Binding a helix and its neighbouring loops on a MepB family protein

The surface covered by the binder lay on a MepB family protein from Lacibacter luteus, possibly one domain of the full protein. It comprised a helix bearing both nonpolar and charged side chains, together with an adjoining patch of strands and loops. A 69-residue minibinder met it with its second and third helices. All structures and binding effects described here were computed rather than measured, and the predictions may be mistaken.

Target sequence: MSQANQLKEDNILYRQLYLAKESLFDLCNFELSDFVMEDESREYEACSFKLNDLRIRFRASKITPEKTGQFVTIWKRNKQNITAPFNQNDDFDFLIICSQDKNNFGLFIFSKTILADKGIITINNKDGKRGIRVYPNWNTVTNKQAEKTQRWQTKHFIDLRANEQPNLDSAKQLFGTS

Starting binder: MDVESLFTEEEKEALRRLIREAVPEQESALAHYQIAKGIRKRKGLSAFEAYNALDELEAELAEEERRAA

Initially, the binder's second helix placed Glu25, Ala29 and Tyr33 along target Ile12, Leu13 and Tyr18, while its Arg40 paired with target Glu22. On the third helix, Tyr51 and Asp55 met target Arg15, and Phe48 lay against the patch around target Phe105. Each trial altered the parent, the best design up to that point.

Trial 1. Gln26→Ser with Ala47→Ser was predicted to weaken binding. In the parent, Gln26 had grazed target Leu13 and Ala47 had rested against target Glu22. The variant could not be placed reliably on the target, so its contacts offered no explanation, and neither substitution could be singled out.

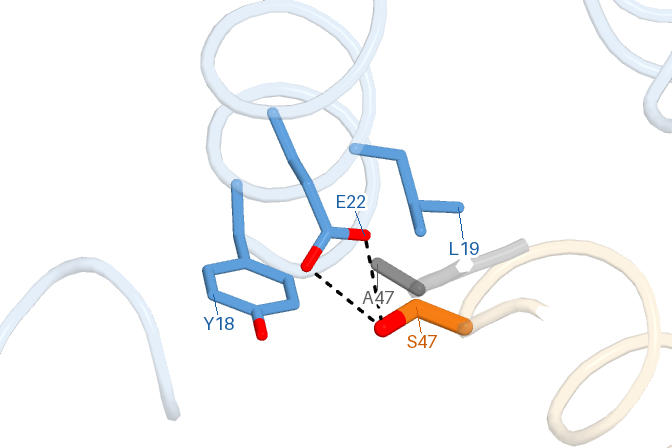
Ala47→Ser beside target Tyr18, Leu19 and Glu22, with the old side chain in gray, the new one in orange and target residues in blue. In every panel, a dashed line is a polar contact in that particular model; the text goes by what most predictions agree on, which may be fewer bonds.

Trial 2. With Leu30→Val and Ala47→Tyr, predicted affinity decreased sharply. Leu30 had only brushed target Ile12, whereas Ala47 sat against the target helix at Glu22. An aromatic ring in place of that methyl group may have caused crowding, but the binding arrangement was uncertain and the valine could also have contributed.

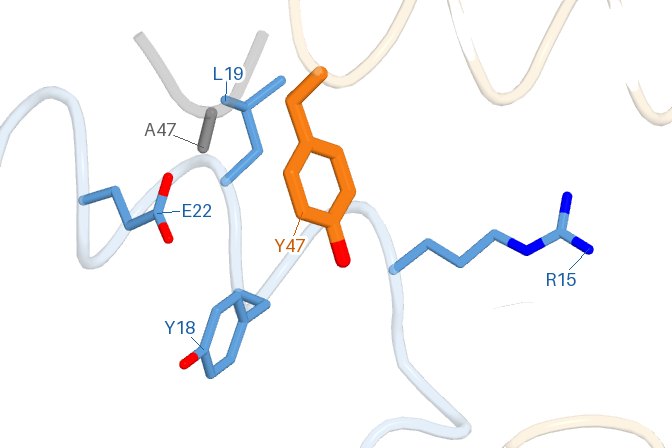
Ala47→Tyr near target Arg15, Tyr18, Leu19 and Glu22.

Trial 3. Asn52→Val increased predicted affinity. The asparagine's hydrogen bond to target Asn103 gave way to light contact with target Gln100, Lys102 and Asn103, and binder Phe48 gained packing against target Arg161. A hydrogen bond that merely replaces one to water can be worth little, which may explain why a small nonpolar group served better. This variant became the parent.

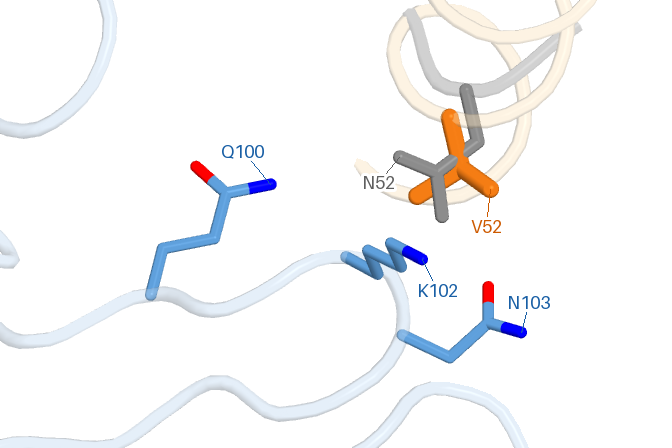
Asn52→Val beside target Gln100, Lys102 and Asn103.

Trial 4. Ala47→Arg made the design much less likely to bind, by the model. The alanine had packed against target Tyr18 and formed a backbone hydrogen bond with target Glu22. Although arginine might seem a natural partner for that glutamate, no dependable bound structure emerged. The site probably lacked room for a long, charged side chain.

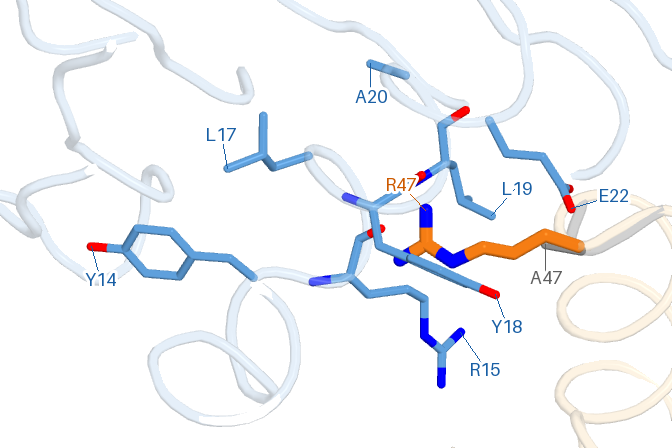
Ala47→Arg, superimposed on the parent's pose, near target Tyr18, Leu19 and Glu22.

Trial 5. Leu30→Arg together with Phe48→Leu was predicted to strengthen binding greatly. Arg30 gave up the leucine's faint touch on target Ile12 and found no consistent partner. Leu48 kept the phenylalanine's contacts with target Phe105, Arg161 and Ala162, but not those with Leu19, Gln100 and Asn103. Meanwhile binder Val52 settled against target Lys102 and Asn103. The smaller leucine may have let the third helix seat better, though the gain belonged to the pair, and both were carried forward.

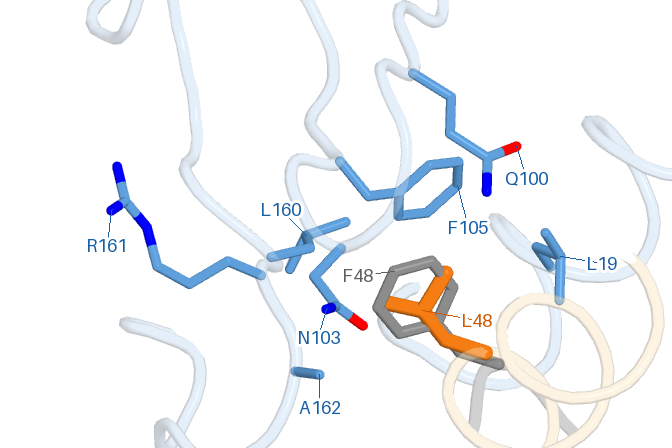
Phe48→Leu among target Leu19, Phe105, Arg161 and Ala162.

Trial 6. Glu49→Arg left predicted affinity essentially unchanged. Like the glutamate, the arginine lay against target Ala162. It added a hydrogen bond to target Asn163, while binder Val52 lost its packing on target Lys102. The position seemed indifferent to the sign of its charge, and the parent was kept.

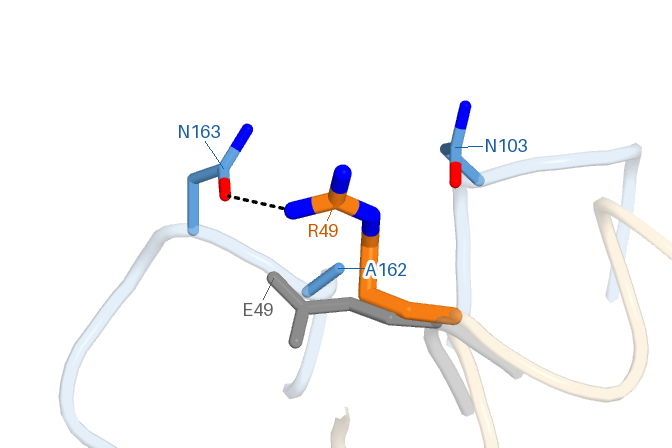
Glu49→Arg beside target Ala162 and Asn163.

Trial 7. Tyr33→His and Asp55→Gln together brought a large decrease in predicted affinity. Histidine retained the tyrosine's contact with target Tyr18 but not with Ile12. Glutamine exchanged the aspartate's salt bridge to target Arg15 for a hydrogen bond to target Gln100. Binder Gln26 replaced Glu25 against target Leu13, and binder Val52 drew away from target Lys102. Either the smaller ring or the missing charge could have accounted for the loss.

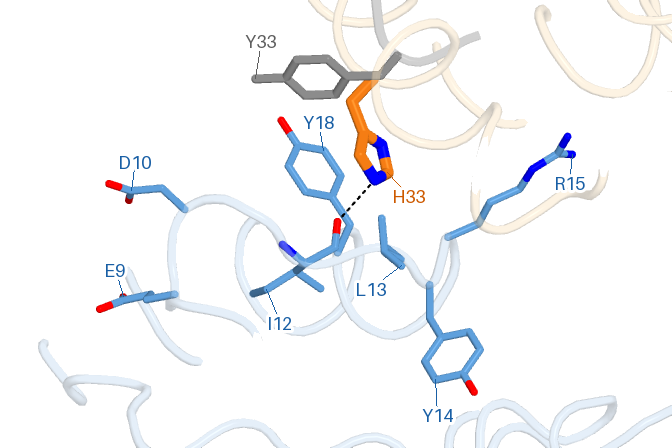
Tyr33→His near target Ile12, Leu13 and Tyr18.

Trial 8. Tyr51→Asn was predicted to weaken binding. The tyrosine had packed against target Arg15 and Tyr18. Asparagine stayed against Arg15 and added a backbone hydrogen bond with it, but no longer reached Tyr18. That bond apparently could not replace the broad surface of an aromatic ring.

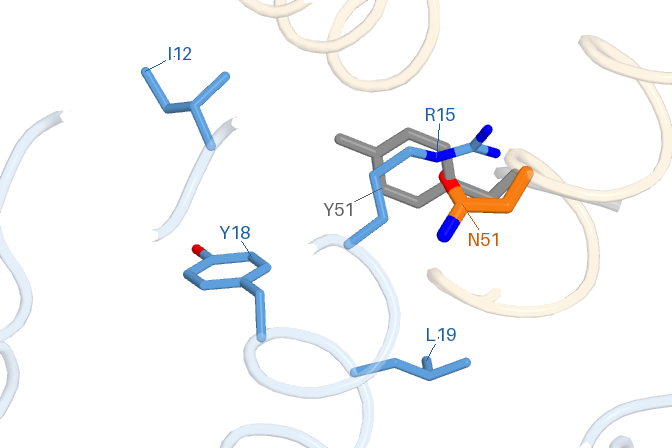
Tyr51→Asn beside target Arg15 and Tyr18.

Trial 9. Gln26→Met with Ala29→Leu made no appreciable difference to predicted binding. Met26 reached target Met37, where the glutamine had only skimmed Leu13, and Leu29 met target Tyr14 in place of Ile12 and Leu13. Binder Tyr33 gained packing on target Asn11 and Leu13 and a hydrogen bond to the backbone of target Asp10, while binder Glu25 left Leu13. Gains and losses appeared to cancel, and the parent stood.

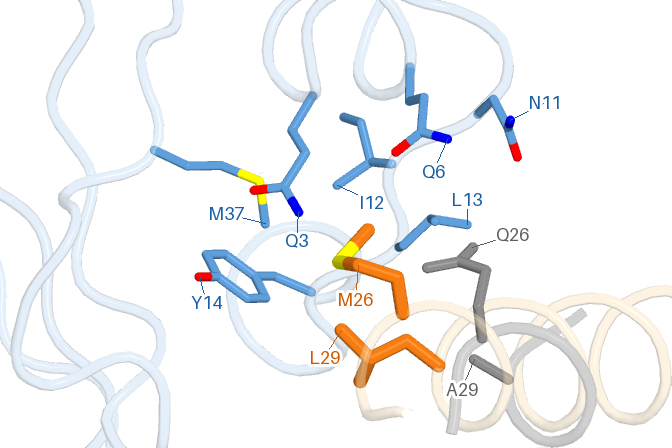
Ala29→Leu and Gln26→Met near target Ile12, Leu13, Tyr14 and Met37.

Trial 10. After Gln26→Ser and Arg40→Trp, the design was far less likely to bind, by the model. Serine touched target Leu13 as faintly as glutamine had. Tryptophan packed against target Tyr18, but forfeited the arginine's hydrogen bond to that residue and its salt bridge with target Glu22. These polar losses were the likelier cause, although neither substitution was tested alone.

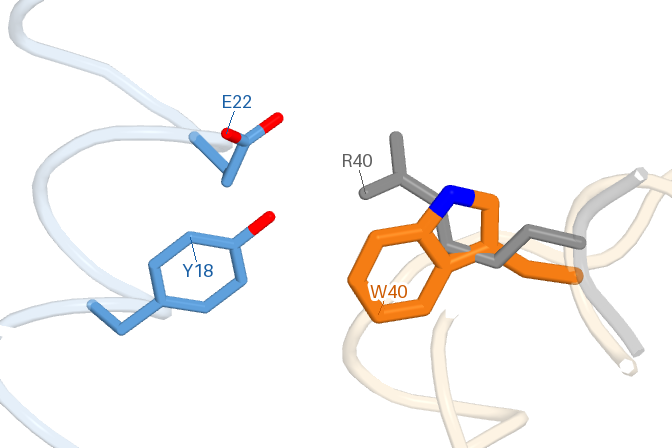
Arg40→Trp beside target Tyr18 and Glu22.

Trial 11. Predicted affinity decreased with Ala47→Trp. In this parent the alanine lightly touched target Tyr18, Leu19 and Glu22. Tryptophan packed against Glu22, and binder Arg40 lost its salt bridge to that residue. Binder Ala29 gained contact with target Tyr14 and Arg15, and binder His32 with Arg15, while binder Glu25 and Tyr33 lost target Leu13 and Ile12, respectively. The bulky ring seemed to fit only by displacing the second helix.

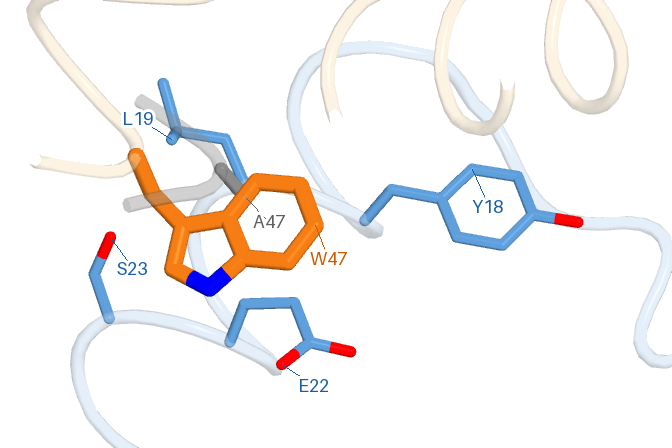
Ala47→Trp near target Tyr18, Leu19 and Glu22.

Trial 12. Leu48→Glu was predicted to weaken binding severely. The leucine had nestled against target Phe105, Arg161 and Ala162, and the variant had no well-defined position on the target. Even with an arginine nearby, stripping water from a carboxylate in this largely nonpolar patch was probably too costly.

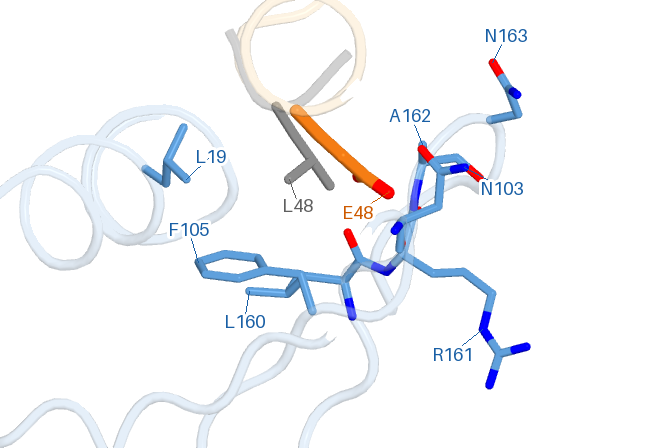
Leu48→Glu, superimposed on the parent's pose, near target Phe105, Arg161 and Ala162.

Trial 13. Leu48→Pro also lowered predicted affinity steeply, and again the bound structure was uncertain. Proline is nonpolar, but it lacks leucine's reach and the backbone amide hydrogen used in helical bonding. It may have both vacated the patch at target Phe105 and distorted the binder's third helix.

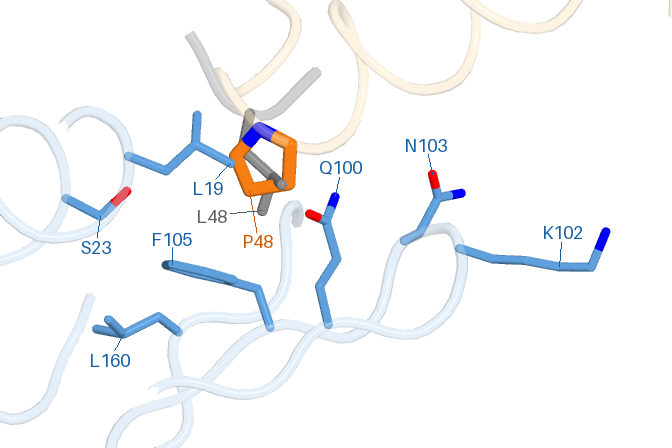
Leu48→Pro near target Leu19, Asn103 and Phe105.

Trial 14. Asp55→Tyr caused a large decrease in predicted affinity. The tyrosine packed against target Arg15 and hydrogen-bonded to it, but the salt bridge was gone. As with the glutamine of trial 7, a neutral side chain accompanied a heavy loss, suggesting that Arg15 called for a negative partner.

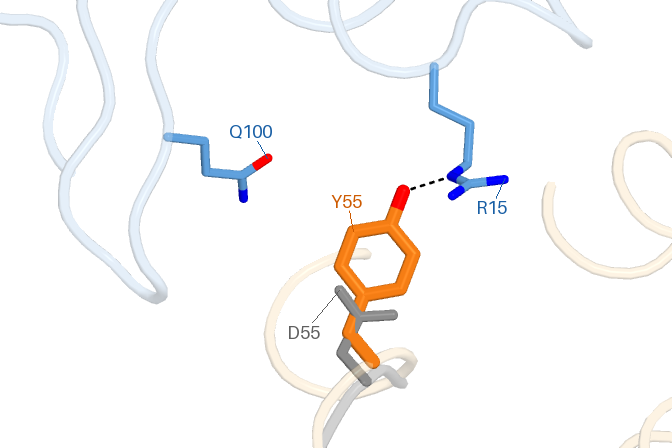
Asp55→Tyr beside target Arg15 and Gln100.

Trial 15. Glu25→Trp was predicted to strengthen binding. The glutamate had packed only against target Leu13, whereas tryptophan spread across Leu13, Tyr14, Met37 and Arg42. Binder Gln26 and Arg30 also came to rest on Leu13. The broad indole ring probably helped by covering more nonpolar surface while preserving the existing contact. The variant became the parent.

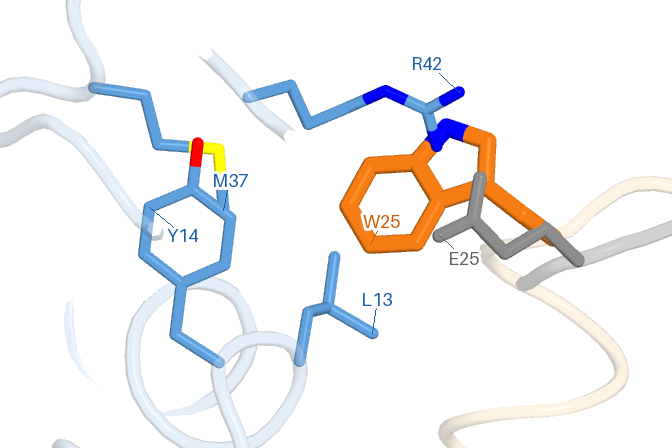
Glu25→Trp against target Leu13, Tyr14, Met37 and Arg42.

Trial 16. Ala29→Met made binding less likely, by the model. Like the leucine of trial 9, methionine traded target Leu13 for Tyr14, and here binder Trp25 and Gln26 lost Leu13 as well. The leucine had been tolerated alongside Met26, before Trp25 was present. With the tryptophan already covering Tyr14, a longer side chain may have disturbed more packing than it added.

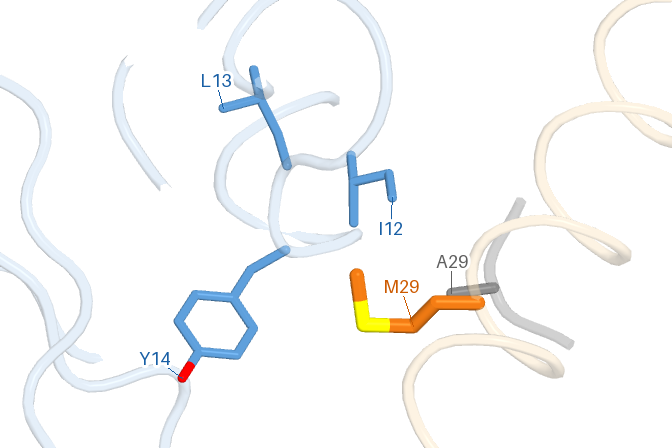
Ala29→Met near target Ile12, Leu13 and Tyr14.

The best design overall came from trial 15 and carried Glu25→Trp, Leu30→Arg, Phe48→Leu and Asn52→Val. Its interface was modelled with confidence, and its predicted affinity was far higher than that of the starting binder.

Final binder: MDVESLFTEEEKEALRRLIREAVPWQESARAHYQIAKGIRKRKGLSALEAYVALDELEAELAEEERRAA

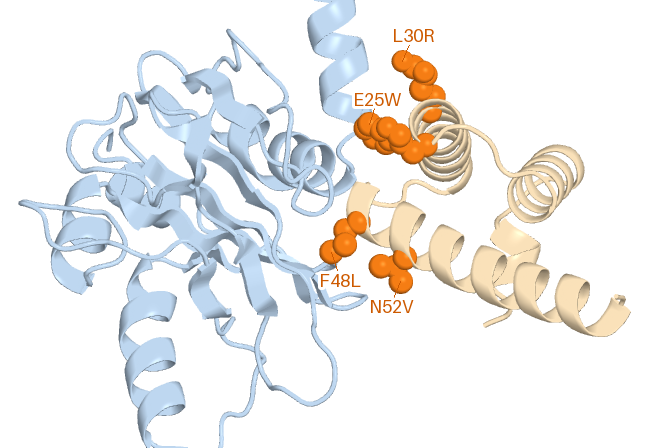
The final complex, with the target in pale blue, the binder in pale orange and the side chains that differ from the start as orange spheres.

The predictions favored nonpolar packing at both ends of the site, with aromatic rings and matched charges between them. At one end, binder Trp25 covered target Leu13, Tyr14, Met37 and Arg42, with a small Ala29 beside it. At the other, binder Leu48 met target Leu19, Phe105, Arg161 and Ala162, and Val52 met target Lys102 and Asn103. Between them, target Tyr18 was covered by binder Tyr51 and Tyr33, although the value of Tyr33 was never isolated. The model preferred a negative side chain at binder position 55 for target Arg15 and, on less direct evidence, arginine at position 40 for target Glu22. Binder position 49 accepted either charge. The predictions disfavored enlarging Ala47, placing glutamate or proline at position 48, lengthening Ala29 once Trp25 was present, and trading a salt bridge or a well-packed tyrosine for a neutral hydrogen bond.